# Designing a minibinder for the anaerobic ribonucleoside-triphosphate reductase-activating protein

The target is the anaerobic ribonucleoside-triphosphate reductase-activating protein, or possibly one domain of it.

Target sequence: MGEQLRIAGIVKESIVDGPGIRLVVFAQGCEHNCKGCHNPHTHSFDGGTLIDIDDIIEQVKKNPLLDGVTLSGGEPFEQAQALSELAEKVKKLNLNVITYTGYTMEYILENKEEHPGWEELLNLTDLLVDGKFELDKKNILLKFRGSENQRIIDVKESLKTGNITEAVL

Its site consists mostly of loops, including Glu13 to Asp17, Leu65 and Asp67, and Lys138 to Gly146. An 84-residue minibinder meets it mainly through helices 1 and 3.

Starting binder: QYYHYHNYLWRPAEEFIREKLRKSLRKFKKSGKNKKERLKEIKKDFLKNVEKYIEFLKKIPFTEEEKKQVFKMVVNQLFEKLLQ

Here is the predicted structure of the unmutated complex.
């Protein structure tokens, strides 16, 4: 019996969900309730479908063009234990991991001791796209994010220096 | 998840561009040109005719300039990977 993840869907190949060519996993469940959110179907924690992590890894292996996996959806950190197992397996395939979150990296770091899987998922993430979507700061021309308050963070560099370092794309 | 641009403009633009690319590649197989040359011509056509191609997005509530810019960005990003 493999570890399972509740998902709203998978996009097998995308160039709009992070740098490079991505397989995108949309996790089901979100409590952020962002005004103007257009993924309300991903908010319920009872919605979506359960899928084995190994089935996702099989789909990743089928496409040699992929540069990595993007973890998106509702809120990936609400399923951090399962997604850290997925992320670990993705990294073992020499692919990178991008994680979208409505939290900030600072909040994740401050609260990781109280949330199983948060530290592990963060450490396995190469780029963290953090921050809630804020309708009053929306900018459709931003790559990989929807509002100007959101950041694309180089996680490894930020952890190394102790300061948030935004990625150079 | 930021989905204002993913679900309403960026993602539909990528889906549309990928569909048109697939059809154009089938059409160009009969031309005798190699794949890289065909891809360069298809990219040029996308960028030259943006206004025509964004008609698919006419019902999506963004400005014409926003639609053009996002369309061009998706074309450039996709073809950067395809032409490597």
């Amino acid at each position: 019996m493999g570890e399972q993840l509740r998902i709203a869907g998978i996009v097998k190949e995308s160039i709009v969900d992070g740098p490079g060519i991505r397989l995108v996993v949309f996790a089901q469940g979100c409590e952020h309730n962002c005004k103007g959110c257009h993924n309300p179907h991903t908010h319920s924690f009872d919605g979506g479908t359960l899928i084995d992590i190994d089935d996702i890894i099989e789909q990743v292996k089928k496409n040699p063009l992929l540069d990595g996996v993007t973890l998106s959806g509702g809120e990936p950190f609400e399923q951090a234990q399962a997604l850290s197992e997925l992320a670990e397996k993705v990294k073992k395939l020499n692919l990178n991991v991008i994680t979208y979150t409505g939290y900030t990296m600072e909040y994740i770091l401050e609260n990781k001791e109280e949330h199983p899987g948060w530290e592990e998922l963060l450490n396995l993430t190469d780029l963290l796209v953090d921050g809630k979507f804020e309708l009053d700061k929306k900018n459709i021309l931003l790559k990989f994010r929807g509002s100007e308050n959101q950041r694309i963070i180089d996680v490894k560099e930020s952890l190394k220096t102790g300061n948030i370092t935004e990625a150079v794309l | 998840q930021y989905y204002h641009y993913h679900n309403y403009l960026w993602r539909p633009a990528e889906e549309f561009i990928r569909e048109k690319l697939r059809k154009s590649l089938r059409k160009f197989k009969k031309s005798g040109k190699n794949k890289k040359e065909r891809l360069k011509e298809i990219k040029k056509d996308f960028l030259k005719n943006v206004e025509k191609y964004i008609e698919f997005l006419k019902k999506i509530p963004f400005t014409e300039e926003e639609k053009k810019q996002v369309f061009k960005m998706v074309v450039n990003q996709l073809f950067e990977k395809l032409l490597q």

All structures and binding effects here are computed, with no experimental measurements behind them. Each round makes replacements in the incumbent, the best binder so far, and is judged against it.

## Helix 1 and the loop before it

What follows from Tyr2Leu and Arg18Met? The pair is predicted to weaken binding, so the starting design stays. In the binder's opening loop, Tyr2 rests on target Lys132 and Phe133, whereas leucine lies against Gly9 and Phe26. On helix 1, uncharged Met18 loses the salt bridge to target Glu13 and finds no substitute. Either change could be responsible.

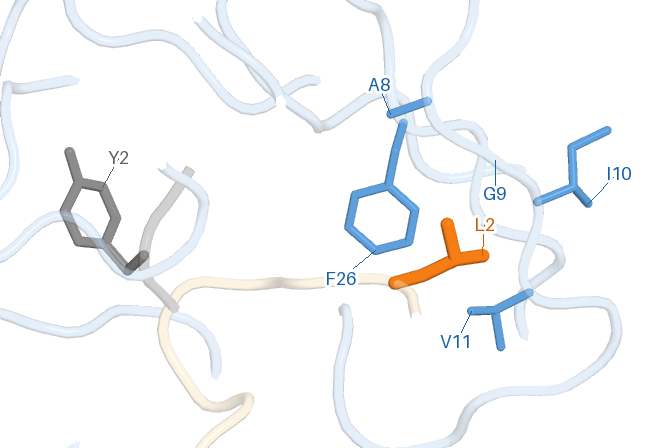
Tyr2Leu near target Gly9 and Phe26, with the old binder laid onto the new pose, the old side chain gray, the new one orange and target residues blue. These views use one predicted model apiece and draw its polar contacts as dashes; the text counts only contacts that most of the models share.

How do Tyr3Lys and Asn7Ser fare? They are predicted to strengthen binding, and both carry forward. Neither new residue holds a steady contact, and Ser7 gives up a hydrogen bond to target Asn39, so the local contacts leave the gain unexplained. The binder does shift, its Tyr2 leaving target Phe133 and its His6 hydrogen-bonding to the backbone of target Leu142, which may help.

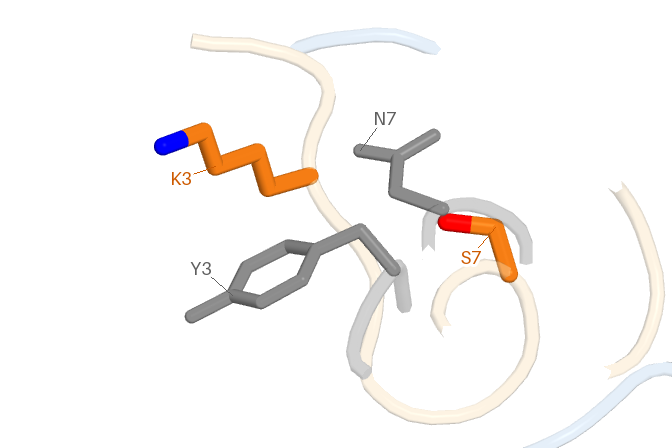
Tyr3Lys and Asn7Ser, with the old binder laid onto the new pose and no target residue close enough to draw.

What about Trp10Asn with Lys81Arg? This design is expected to be a much weaker binder and is dropped. Trp10, on helix 1, covers target Val16 and Ile140 and hydrogen-bonds to the Ile140 backbone; small, polar asparagine reaches only Val16. The pose moves, and binder Tyr5 also leaves Ile140. Since Arg81 on helix 3 preserves lysine's contacts, including a salt bridge to target Asp67, the missing tryptophan is the likelier cause.

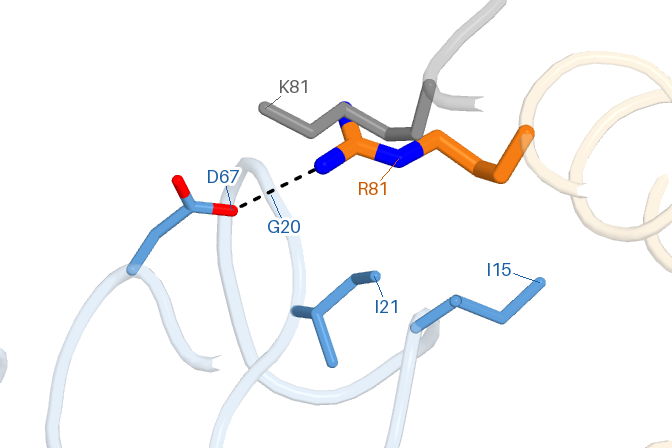
Lys81Arg beside target Ile15, Gly20, Ile21 and Asp67.

And if Lys81Arg accompanies Arg18Phe? The combination is predicted to improve binding and becomes the incumbent. Phe18 trades the salt bridge with target Glu13 for packing along Glu13, Ser14 and Ile15, plausibly because a broad ring can lie across this loop. Arg81 keeps the Asp67 bridge and adds a hydrogen bond to the backbone of target Leu65. Binder Arg11 and Glu14 also gain hydrogen bonds to target Ser14. Neither replacement can take sole credit.

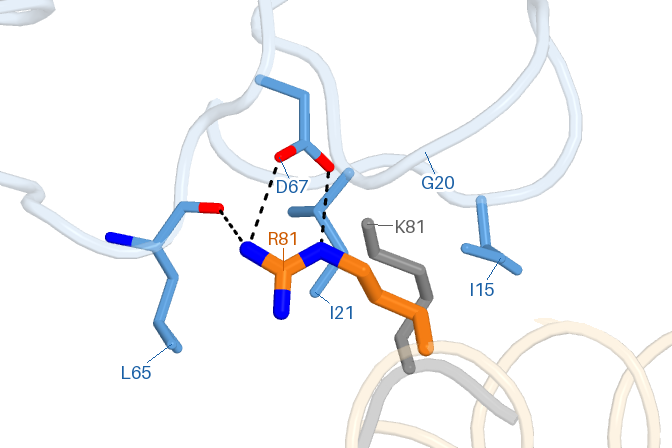
Lys81Arg among target Ile21, Leu65 and Asp67.

What do Arg22Tyr and Asn34Pro do? They are predicted to impair binding severely and are discarded. Arg22 on helix 1 forms a salt bridge with target Glu13, which neutral tyrosine only grazes. Binder Arg26 takes over that pairing, but the pose shifts and binder His6 leaves target Phe144. Position 34 makes no steady contact either way, though proline could constrain its loop.

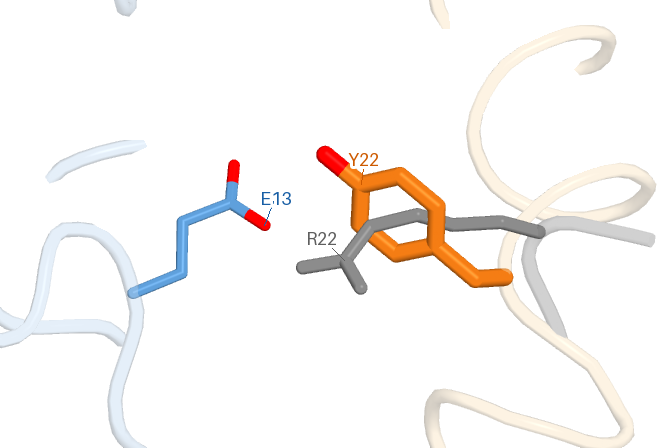
Arg22Tyr next to target Glu13.

How does the binder respond to Tyr2Pro and His6Leu? Predicted binding weakens sharply, and the incumbent stands. Tyr2 now packs against target Tyr100 and Lys132, with a backbone hydrogen bond to Gln150; proline keeps none of this. His6, on helix 1, touches target Val16, Phe144 and Arg145 and hydrogen-bonds to the Leu142 and Phe144 backbones. Leucine, whose side chain cannot hydrogen-bond, retains only the Arg145 contact. Both losses may count.

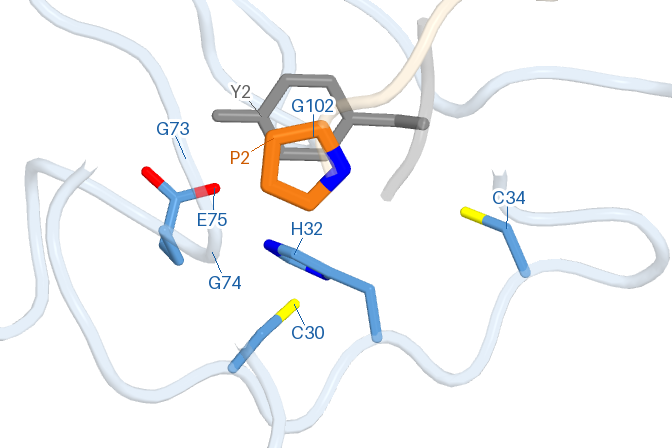
Tyr2Pro, with target residues including Cys30, His32, Gly73 and Gly74.

Where do Tyr8Glu and Glu14Asn lead? Predicted binding is about unchanged, and neither is kept. On helix 1, Glu8 gains a contact with target His38. Asn14 still packs on target Ser14 and Val16 and bonds to the loop's backbone, without placing a negative charge near Asp17. These benefits may offset losses elsewhere, including binder Trp10's packing on target Ile140.

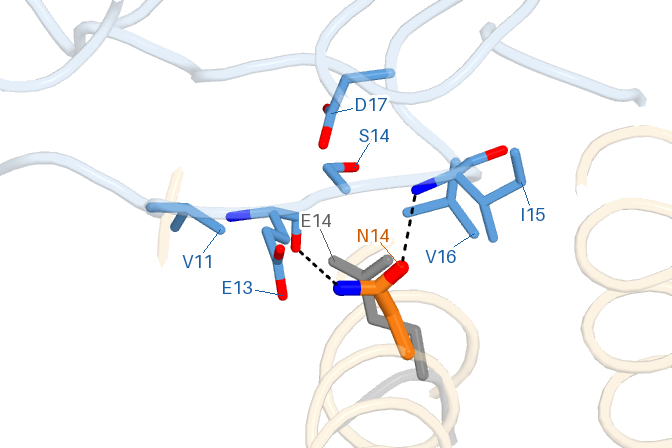
Glu14Asn along target Glu13 to Asp17.

## Contacts from both helices

What is the effect of Gln1Ser and Gln77Leu? The design is expected to bind about as well as the incumbent, which stays. Gln1 only brushes target Thr42, so serine has little to lose. On helix 3, Leu77 gives up a hydrogen bond to the target's Ile15 backbone but adds packing on Phe144, while binder His6 loses its Phe144 contacts. Hydrophobic packing may compensate for the lost polar bonds.

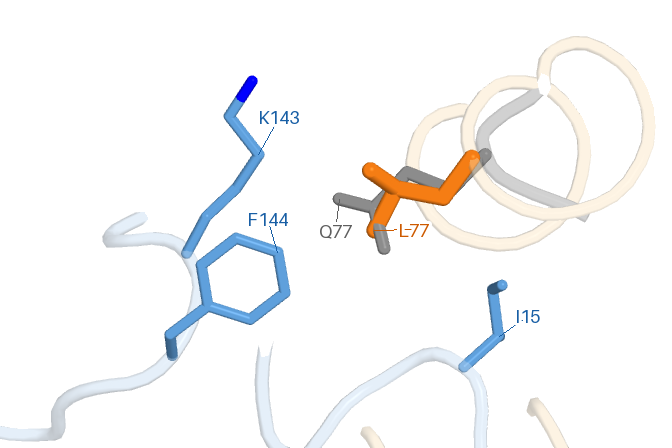
Gln77Leu near target Ile15, Lys143 and Phe144.

What happens with His6Leu and Val75Ile? A much weaker binder is predicted, so both are set aside. Position 75 on helix 3 has no steady target contact before or after. Leu6 sits against target His38 and Gly146, without histidine's bonds to the target backbone. Both designs containing Leu6 fare badly, which suggests that the polar ring matters, although neither isolates it.

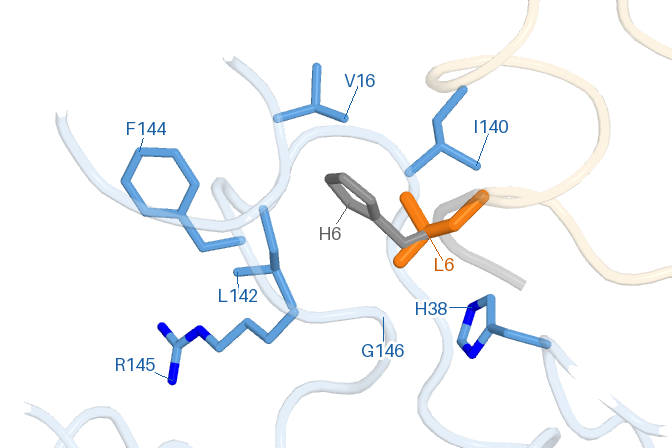
His6Leu amid target His38, Leu142, Phe144, Arg145 and Gly146.

How do Tyr8Phe and Leu78Glu compare? They are predicted to weaken binding greatly and are not retained. No reliable pose emerges, so the new contacts are unknown. In the incumbent, Tyr8 has no steady partner, while Leu78 on helix 3 lies against target Ile15. Putting a charge against that hydrophobic side chain is the more plausible problem.

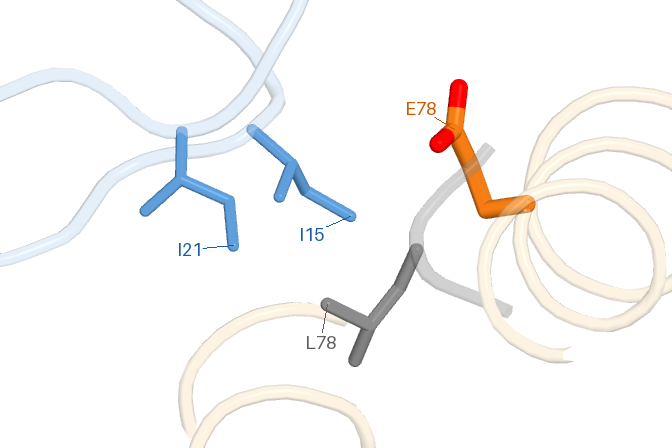
Leu78Glu with target Ile15 and Ile21.

What comes of Leu9Met and Arg81Gln? Binding is again predicted to be far weaker, leaving the incumbent in place. The model cannot place this binder confidently. Leu9 on helix 1 had packed against target Ile140, and methionine might fit less well. Neutral glutamine also cannot reproduce the salt bridge to target Asp67.

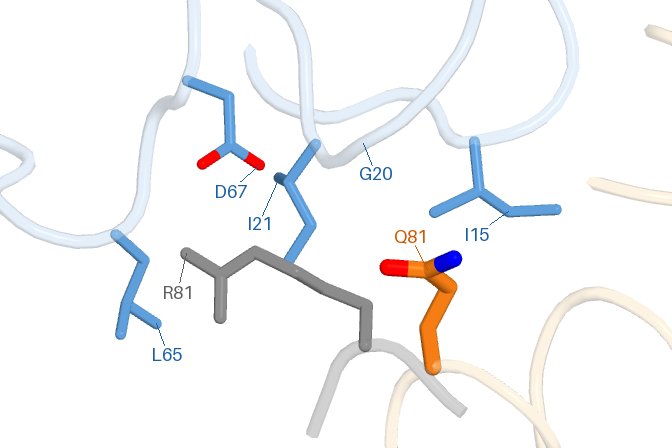
Arg81Gln with target Ile21, Leu65 and Asp67.

What of Leu9Phe with Glu66Leu? The pair is predicted to impair binding markedly and is dropped. Leu66 on helix 3 extends glutamate's packing on target Ile140 to Leu141. Phe9, however, hardly reaches Ile140, and binder Trp10 loses its packing there. The bulkier ring may fit poorly, though Leu66 could share the blame.

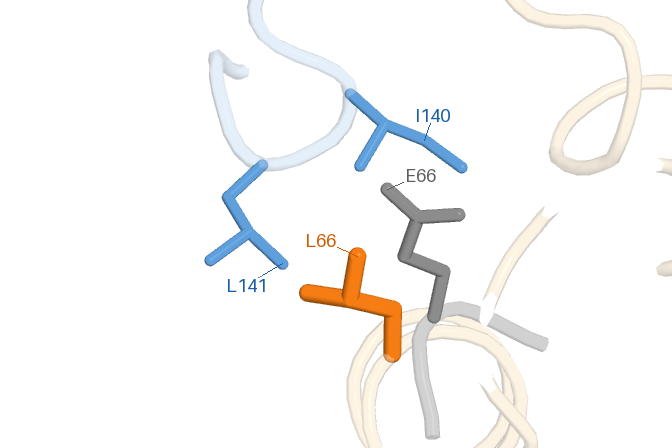
Glu66Leu against target Ile140 and Leu141.

## Helix 3 and the Asp67 patch

How does Glu66Leu fare alongside Arg81Ala? This is expected to be a far weaker binder, and the incumbent remains. Leu66 again reaches target Ile140 and Leu141. Ala81 touches target Gly20 and Ile21 but loses the Asp67 salt bridge and the hydrogen bond to Leu65. That is a plausible cause, yet both designs containing Leu66 also do poorly.

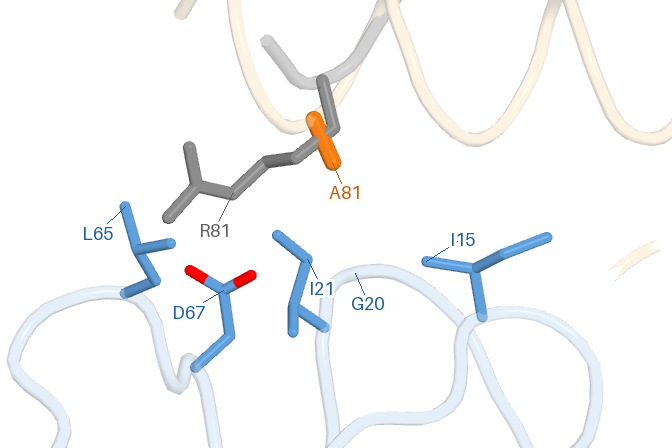
Arg81Ala near target Gly20, Ile21 and Asp67.

What results from Gln1Lys and Arg81Tyr? They are predicted to weaken binding substantially, and neither is adopted. Lys1 has no steady contact. Tyr81 packs on target Gly20, Ile21 and Asp67 and hydrogen-bonds to Asp67, while binder Phe18 loses target Glu13 and Ser14. A neutral hydrogen bond seems a poor substitute for the charge pair.

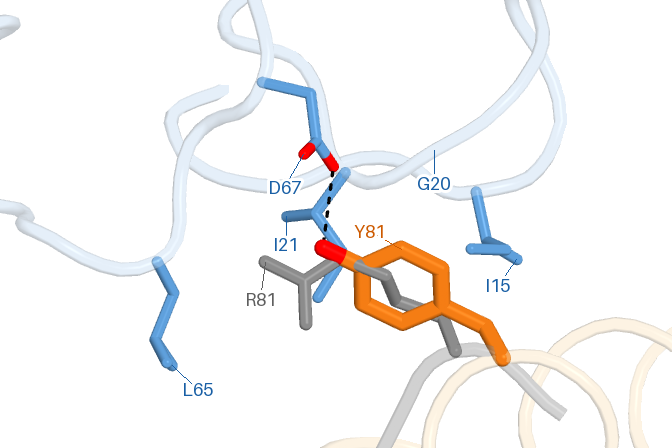
Arg81Tyr beside target Gly20, Ile21 and Asp67.

And Phe62Val with Arg81Tyr? Predicted binding is much weaker here too, so the incumbent holds. Phe62, in a binder loop, packs on target Ile140, a contact the shorter valine loses. Tyr81 touches only target Gly20 and Ile21 this time. Every design lacking a positive charge at position 81 fares badly, though each carries another replacement too.

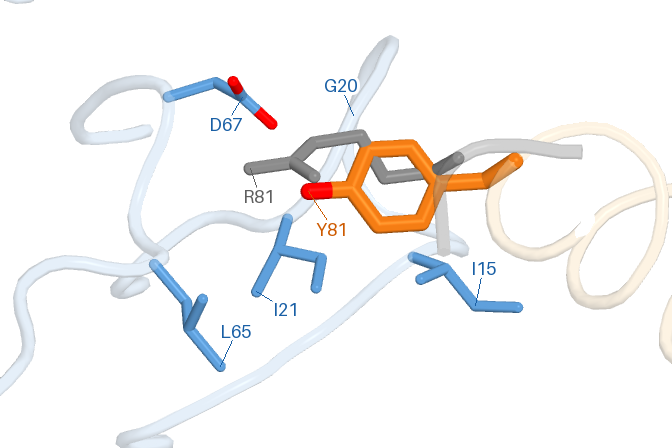
Arg81Tyr with target Ile15, Gly20, Ile21 and Asp67.

## What the target wants

The best design carries Tyr3Lys, Asn7Ser, Arg18Phe and Lys81Arg. It is expected to be a much stronger binder than the start, and its interface is modelled with confidence.

Final binder: QYKHYHSYLWRPAEEFIFEKLRKSLRKFKKSGKNKKERLKEIKKDFLKNVEKYIEFLKKIPFTEEEKKQVFKMVVNQLFERLLQ

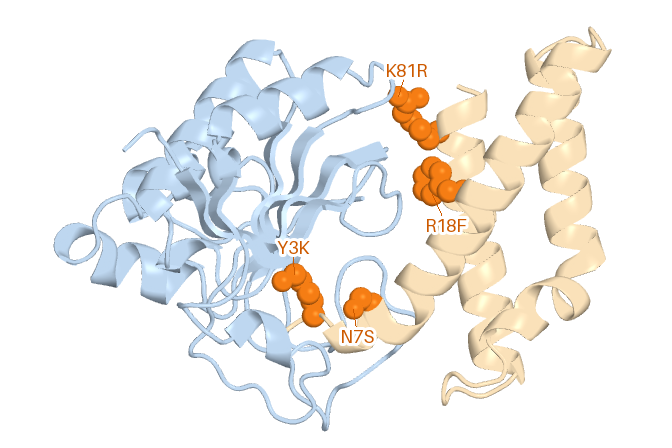
The final complex, with the target pale blue, the binder pale orange and side chains that differ from the start as orange spheres.

The predictions favor hydrophobic cover for target Ile140 and Val16, centered on binder Trp10, with Leu9 and Phe62 also against Ile140. They favor Phe18 and Leu78 against target Ile15, Tyr2 against target Tyr100 and Lys132, and a polar ring at binder position 6 that can bond to the target backbone around Leu142. Long, positive side chains suit the target's acidic residues, with Arg81 at Asp67 and Arg22 at Glu13.

Binder positions 14 and 77 appear more tolerant. Because replacements come in pairs, individual roles remain inferences, but the predictions argue against neutralizing position 81 or 22, shrinking Trp10 or Phe62, putting leucine at position 6 or 66, replacing Tyr2 or Leu9, and bringing a negative charge to position 78.